Engineer: The target is the Transposase IS110-like N-terminal domain-containing protein.

Target sequence: MSVSNQRCAGIDVSKGTLDIAISNIASQFTVPSGTDGFTQIIGELKRNETRLILMEATGGLESGAACNLQSEGFDVVVINPRQARDFARAMGYLAKTDRIDARVLLQMSEVMNQHPEREKYIRPLPDAHRQILAAMVVRRR

Starting minibinder: MSLEERERELERRKRELKQAIWDVLRAKKKEEERGELTEEERREYMRELKELIRELQEVRRELARVRRRMQ

Here is the predicted structure of the unmutated complex.
């Protein structure tokens, strides 16, 4: 059994950086936001066979990150910031800043991944029809 | 109880705790969305969540100890 092998990650998305923590890797790492950062994160996630990624809603940047990761085949969960903060407080995290540590998000992902109804919380995969419609909306702007 | 049996028991408990933690988070969010959550109820949810997480961390530590002995 490889329950610890249901490999998860937590990503803390901010304006300039992405912080990532991956199951069974002690250190977290940070990359710049943007194409190069996403390429690096996707490579690490694939190398570690990650299946589920959790991030909190942080405005438009989390949507782009979620879409990019989903296009690579990852399951993505975007959670409510209140839930992330509740979980962090319950862990005894002292809030020195408004940011949730990527390691906390990783632990949330591991908790959620074990839930029998986990599929309900995974962000819907855009099918080709939905992707075309979303692209049309973006192009109009 | 053998180390293997102890490991299986701890893994089962870990799964149960993770499910309970998510259930508590979800239940709290649903009541907040309905506008039905009092401050006392909020504190009760947070106490339960903290207790479950503490239990999960204890199970994780015990699993690590058992697995080291199995090596």
């Amino acid at each position: 059994m490889s329950v610890s092998n249901q490999r998860c990650a937590g990503i803390d998305v901010s304006k300039g950086t992405l912080d990532i923590a991956i199951s069974n890797i002690a250190s977290q790492f940070t990359v710049p936001s943007g194409t190069d950062g996403f390429t690096q994160i996707i490579g690490e996630l694939k190398r570690n066979e990650t299946r589920l990624i959790l991030m909190e809603a942080t405005g438009g940047l989390e949507s782009g990150a979620a879409c990019n990761l989903q296009s690579e085949g990852f399951d993505v969960v975007v959670i409510n910031p209140r839930q992330a903060r509740d979980f962090a407080r319950a862990m005894g995290y002292l809030a020195k800043t408004d940011r949730i540590d990527a390691r906390v998000l990783l632990q949330m992902s591991e908790v959620m991944n074990q839930h029998p109804e986990r599929e309900k919380y995974i962000r819907p995969l855009p099918d080709a029809h939905r992707q075309i419609l979303a692209a049309m909306v973006v192009r109009r702007r | 109880m053998s180390l293997e049996e102890r490991e299986r028991e701890l893994e089962r408990r870990k799964r149960e705790l993770k499910q309970a933690i998510w259930d508590v988070l979800r239940a709290k969010k649903k009541e907040e969305e309905r506008g039905e959550l009092t401050e006392e109820e909020r504190r009760e949810y947070m106490r339960e969540l903290k207790e479950l997480i503490r239990e999960l961390q204890e199970v994780r530590r015990e699993l690590a100890r058992v697995r080291r002995r199995m090596q």

Analyst: Every structure and binding effect here is computed rather than measured.

Engineer: The first edit is Q19I, in helix 1, where the binder's Gln19 rests against target His115 and Pro116. What happens?

Analyst: The modelled interaction gets much stronger, and this variant becomes the parent. Ile19 touches the same loop residues, so the likely gain is a nonpolar side chain that better suits their rings.

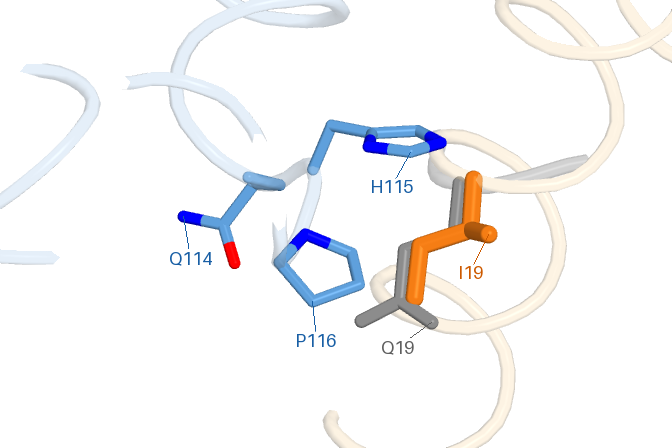
Q19I beside target Gln114, His115 and Pro116, with the old side chain gray, the new one orange and target residues blue. The close-ups each come from a single predicted structure, whose polar contacts are dashed; only those that persist from model to model count as bonds in the text.

Engineer: The binder's Trp22 lies against target Val111, Met112, His115 and Tyr121. How does W22L fare?

Analyst: It is predicted to be severely damaging. Leu22 keeps the other partners but loses Val111. Leucine is probably too small to replace the broad indole ring.

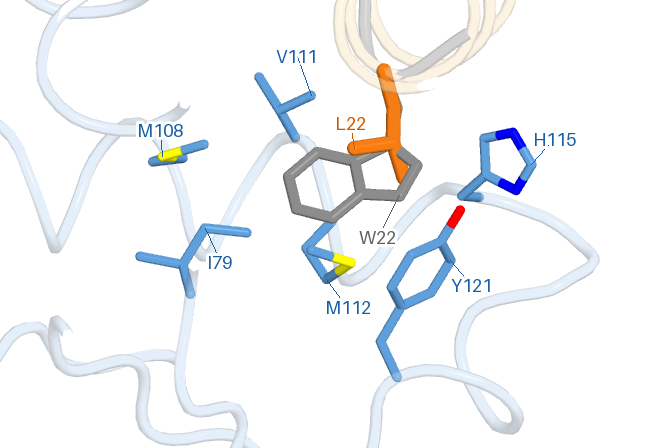
W22L among target Val111, Met112, His115 and Tyr121.

Engineer: And W22M, at that same patch?

Analyst: The modelled interaction gets far weaker, so tryptophan stays. Met22 reaches all the same partners, though the binder's Arg26 loses its hydrogen bond to target Tyr121. A flexible chain apparently cannot fill this site as a large, rigid ring does.

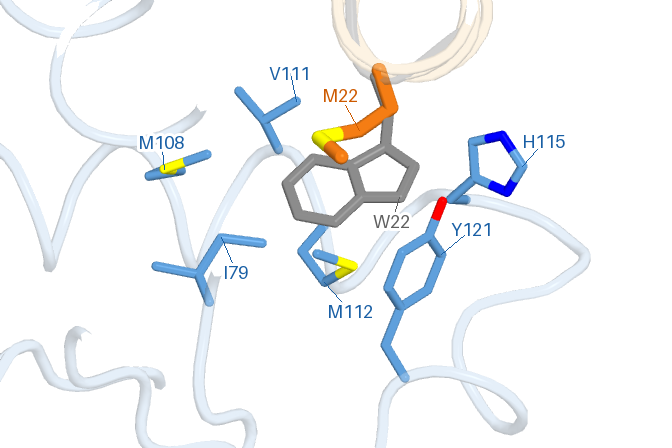
W22M among target Val111, Met112, His115 and Tyr121.

Engineer: The binder's Arg26 touches and hydrogen-bonds to target Tyr121, near the like charge of target Lys120. What about R26L?

Analyst: It is predicted to be tolerated, without gain, so the parent stands. Leu26 still touches Tyr121 but makes no hydrogen bond. Binder Leu25 gains target Phe87, while binder Lys29 loses target Asn80. The hydrogen bond seems dispensable, or relief from repulsion may offset its loss.

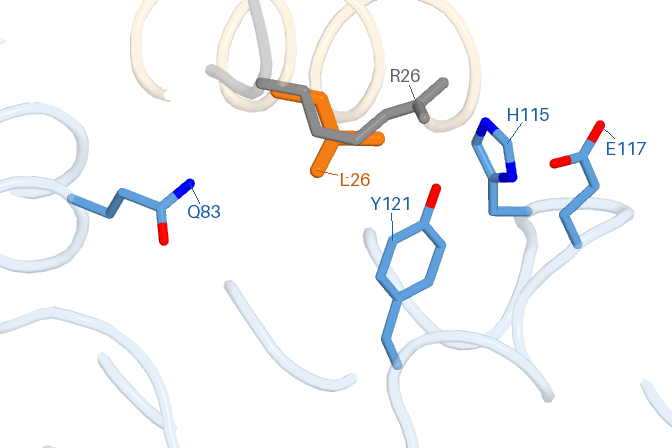
R26L with target Gln83, His115, Glu117 and Tyr121.

Engineer: What does K29F do? The binder's Lys29 meets target Asn80 and Gln83.

Analyst: This edit is computed to be favorable, and it joins Q19I in the parent. Phe29 keeps both partners, and binder Leu25 trades a backbone hydrogen bond to Gln83 for packing against it. The ring may offer those flat amide groups a better surface than lysine does.

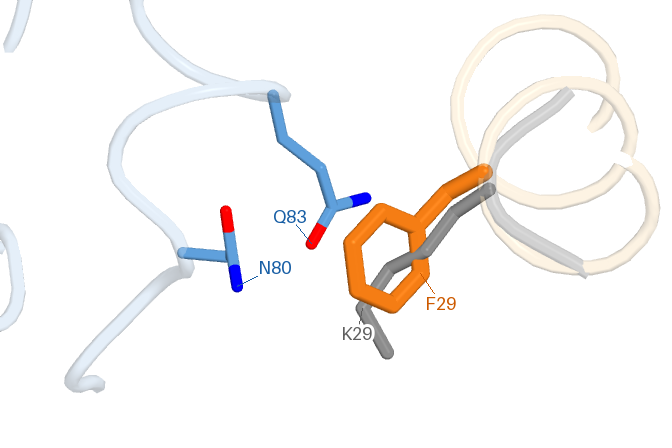
K29F beside target Asn80 and Gln83.

Engineer: In this parent, binder Arg26 simply leans on target Tyr121. What follows from R26D?

Analyst: The modelled interaction is about the same, and arginine is kept. Asp26 touches Tyr121 and hydrogen-bonds to it. With positive, neutral and negative side chains faring alike, charge seems to matter little here.

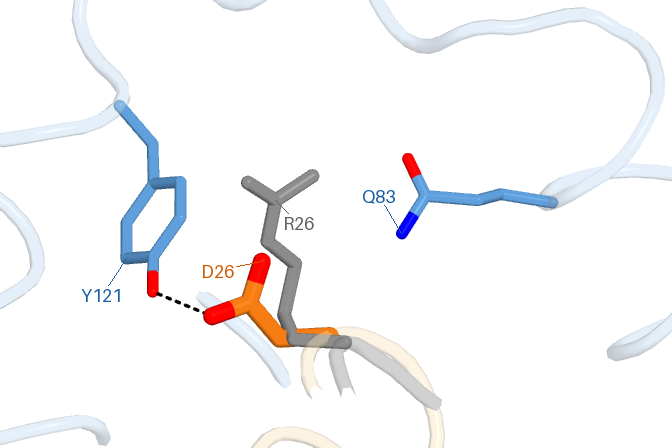
R26D with target Gln83 and Tyr121.

Engineer: The binder's Leu25 sits against target Gln83. How about L25I?

Analyst: The modelled interaction gets weaker, so leucine stays. Ile25 keeps Gln83 and adds target Phe87, while binder Arg26 comes near the like-charged target Lys120. Branching closer to the backbone may fit less well, though the contacts give no clear cause.

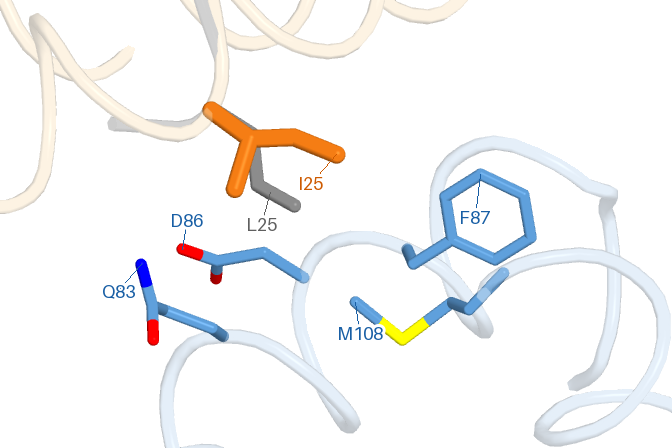
L25I with target Gln83, Asp86, Phe87 and Met108.

Engineer: In helix 2, binder Ile53 contacts target Phe87, Ala90 and Met91. What comes of I53Q?

Analyst: It is computed to be unfavorable and is dropped. Gln53 touches only Ala90, hydrogen-bonding to its backbone. The binder shifts, with helix 1 losing target Val111 and Gln114 and making new contacts with Phe87 and Met91. A hydrogen bond probably cannot repay the lost hydrophobic fit.

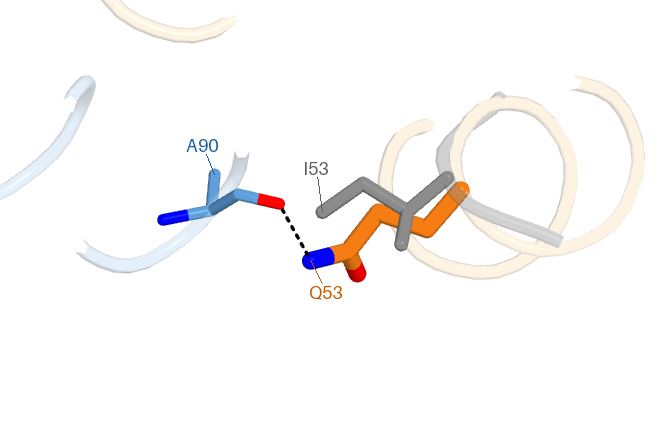
I53Q near target Ala90, with the old binder laid onto the new pose.

Engineer: And R69A? The binder's Arg69 has no lasting contact with the target.

Analyst: Predicted binding is essentially unchanged, and the parent stays. Ala69 makes no steady contact either, presumably because the position lies outside the interface.

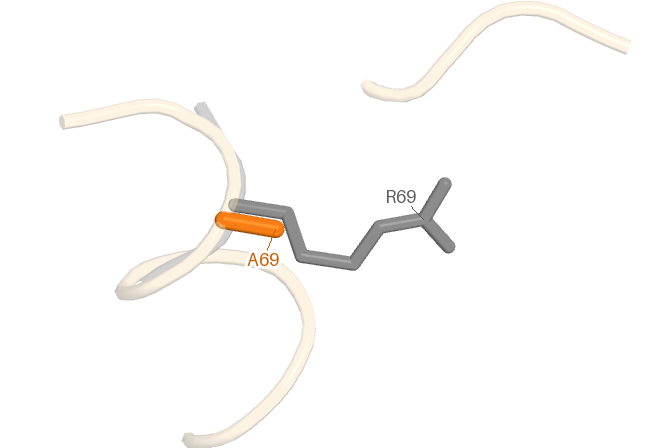
R69A, with no target residue close enough to draw.

Engineer: The binder's Glu32 sits near target Asp86, another negative charge. Does E32D matter?

Analyst: The edit is computed to be neutral and is not carried forward. Asp32 remains near Asp86, so any repulsion likely persists. Elsewhere, binder Trp22 gains target Met108 and binder Leu25 loses target Gln83.

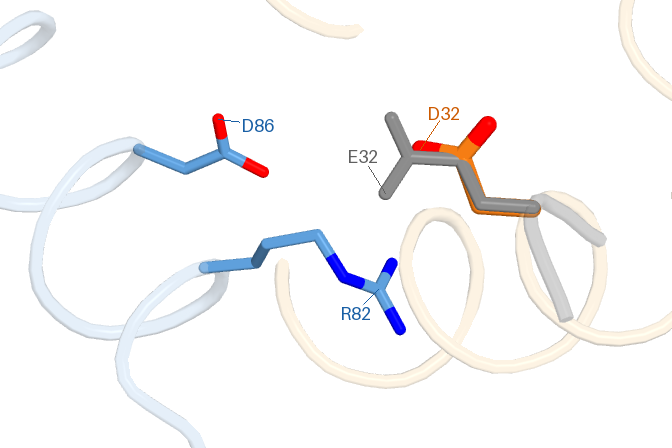
E32D near target Arg82 and Asp86.

Engineer: What about M46N, where binder Met46 lies across target Asp86, Arg89 and Ala90?

Analyst: It is predicted to be highly damaging, so methionine remains. Asn46 holds no steady contact, and the binder moves: helix 1 leaves target Val111 and Gln114, despite new contacts elsewhere with target Asp86, Phe87 and Met91. Methionine's long nonpolar chain probably braces the pose in a way short, polar asparagine cannot.

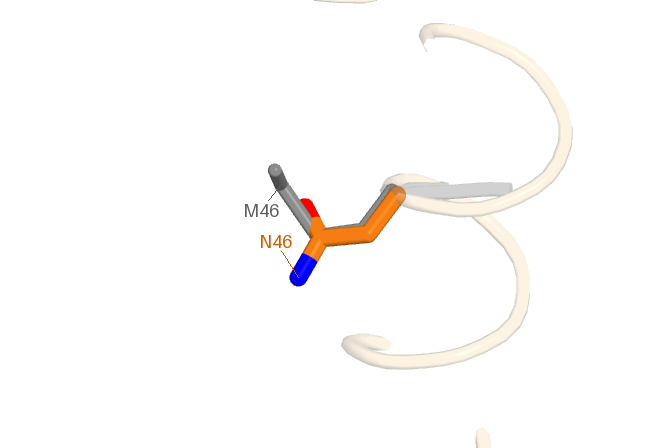
M46N, with the old binder laid onto the new pose and no target residue close enough to draw.

Engineer: Next door, binder Arg47 has no consistent target partner. How does R47A do?

Analyst: The modelled interaction hardly changes, and the parent is retained. Ala47 also lacks a partner, which suggests this side chain contributes little.

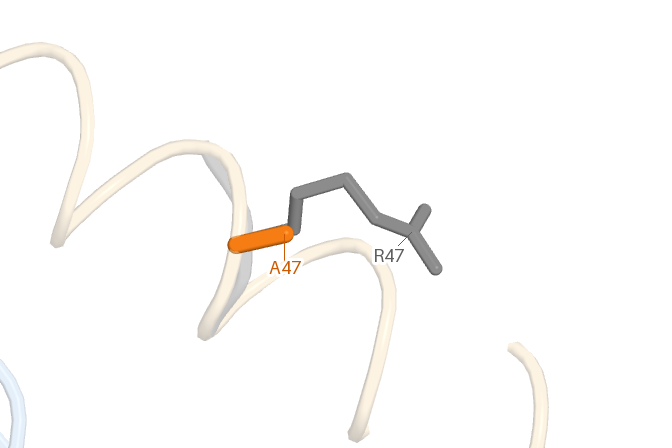
R47A, with no target residue near enough to show.

Engineer: The binder's Leu49 only grazes target Ala90. What happens with L49Y?

Analyst: That variant is computed to be strongly unfavorable and is set aside. Tyr49 rests on Ala90, but the binder repositions, with helix 1 giving up target Val111 and Gln114 for new contacts with target Phe87 and Met91. The bulky ring may push the binder out of its seat.

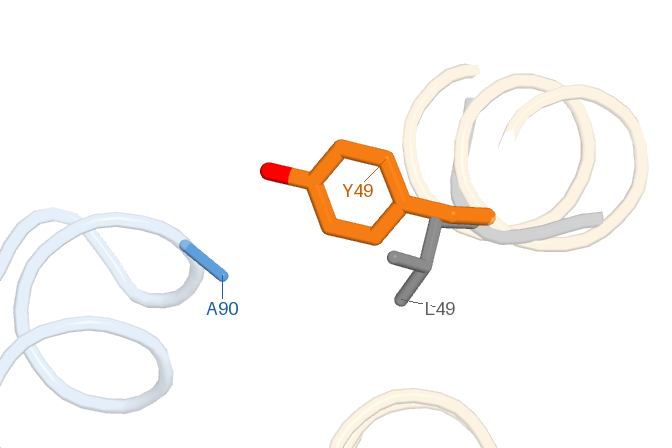
L49Y near target Ala90, with the old binder laid onto the new pose.

Engineer: Back at binder Leu25, against target Gln83, what does L25A give?

Analyst: It is predicted to be very damaging, and the parent stands. The binder cannot be placed reliably, so its contacts are uncertain. Alanine may leave too much space unfilled.

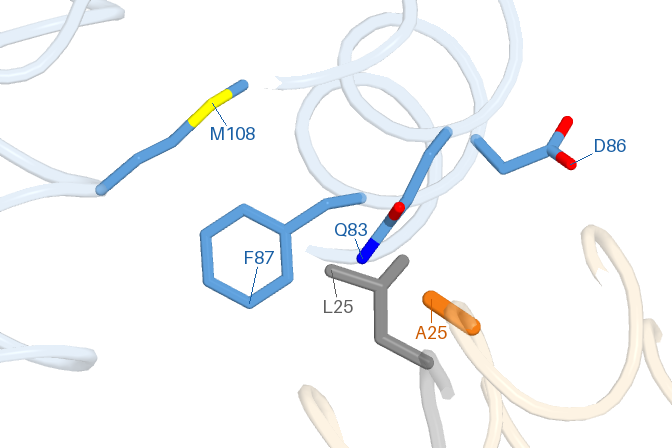
L25A with target Gln83, Asp86, Phe87 and Met108.

Engineer: The binder's Lys18 runs along target Val111 and Gln114. And with K18Q?

Analyst: Glutamine is predicted to be tolerated but no better, so lysine stays. Gln18 keeps both contacts, suggesting that reach matters more than charge here.

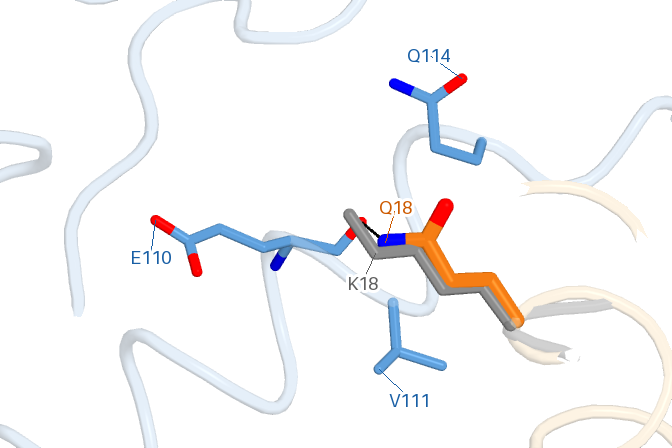
K18Q beside target Glu110, Val111 and Gln114.

Engineer: What about L25Y, again replacing the leucine that touches target Gln83?

Analyst: The modelled interaction gets much weaker. Tyr25 hydrogen-bonds to the Gln83 backbone and touches target Gln83, Phe87 and Met108. However, binder Lys28 loses its packing with target Asp86, and binder Phe29 loses target Asn80. Taken with isoleucine and alanine, this suggests a space fitted to leucine's size and shape.

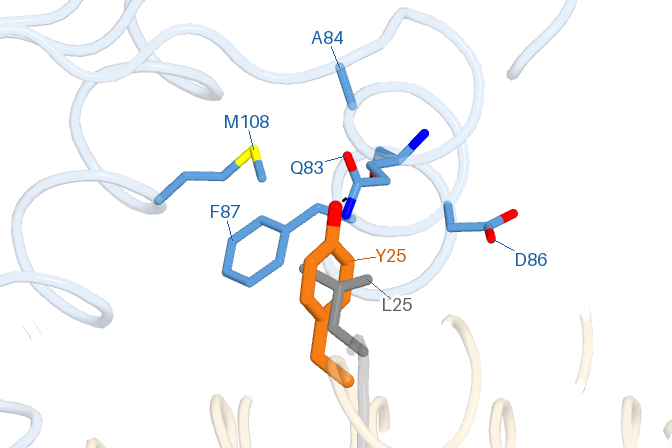
L25Y with target Gln83, Ala84, Asp86, Phe87 and Met108.

Engineer: Which design comes out best overall?

Analyst: The one carrying Q19I and K29F. Its modelled interaction is much stronger than that of the starting design, and its interface is predicted with confidence.

Final sequence: MSLEERERELERRKRELKIAIWDVLRAKFKEEERGELTEEERREYMRELKELIRELQEVRRELARVRRRMQ

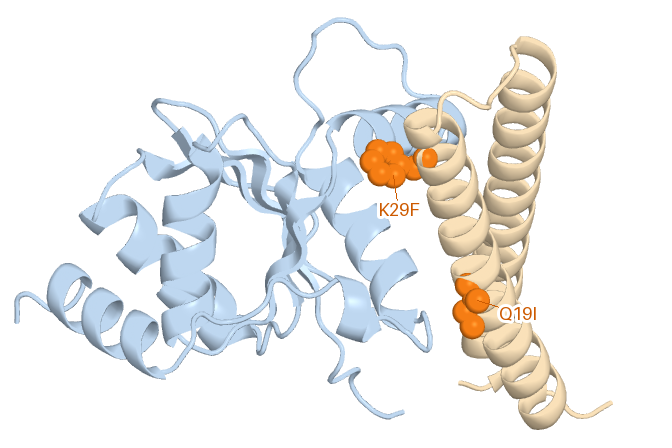
The whole final complex, with the target pale blue, the binder pale orange and the Q19I and K29F side chains as orange spheres.

Engineer: So what does this target want from a binder?

Analyst: The predictions favor well-fitted nonpolar side chains on both binder helices. On helix 1, that means Ile19 against target His115 and Pro116, the large Trp22 ring among target Val111, Met112, His115 and Tyr121, Leu25 against target Gln83, and Phe29 over target Asn80 and Gln83. On helix 2, they favor a long Met46 across target Asp86, Arg89 and Ala90, and a hydrophobic Ile53 against target Phe87, Ala90 and Met91.

Binder positions 18, 26, 32, 47 and 69 accept the edits tried, with no predicted gain. The predictions argue against shrinking Trp22, changing the size or branching of Leu25, putting polar amides at 46 or 53, or adding tyrosine's bulk at 49, even when the replacement brings a new contact or hydrogen bond.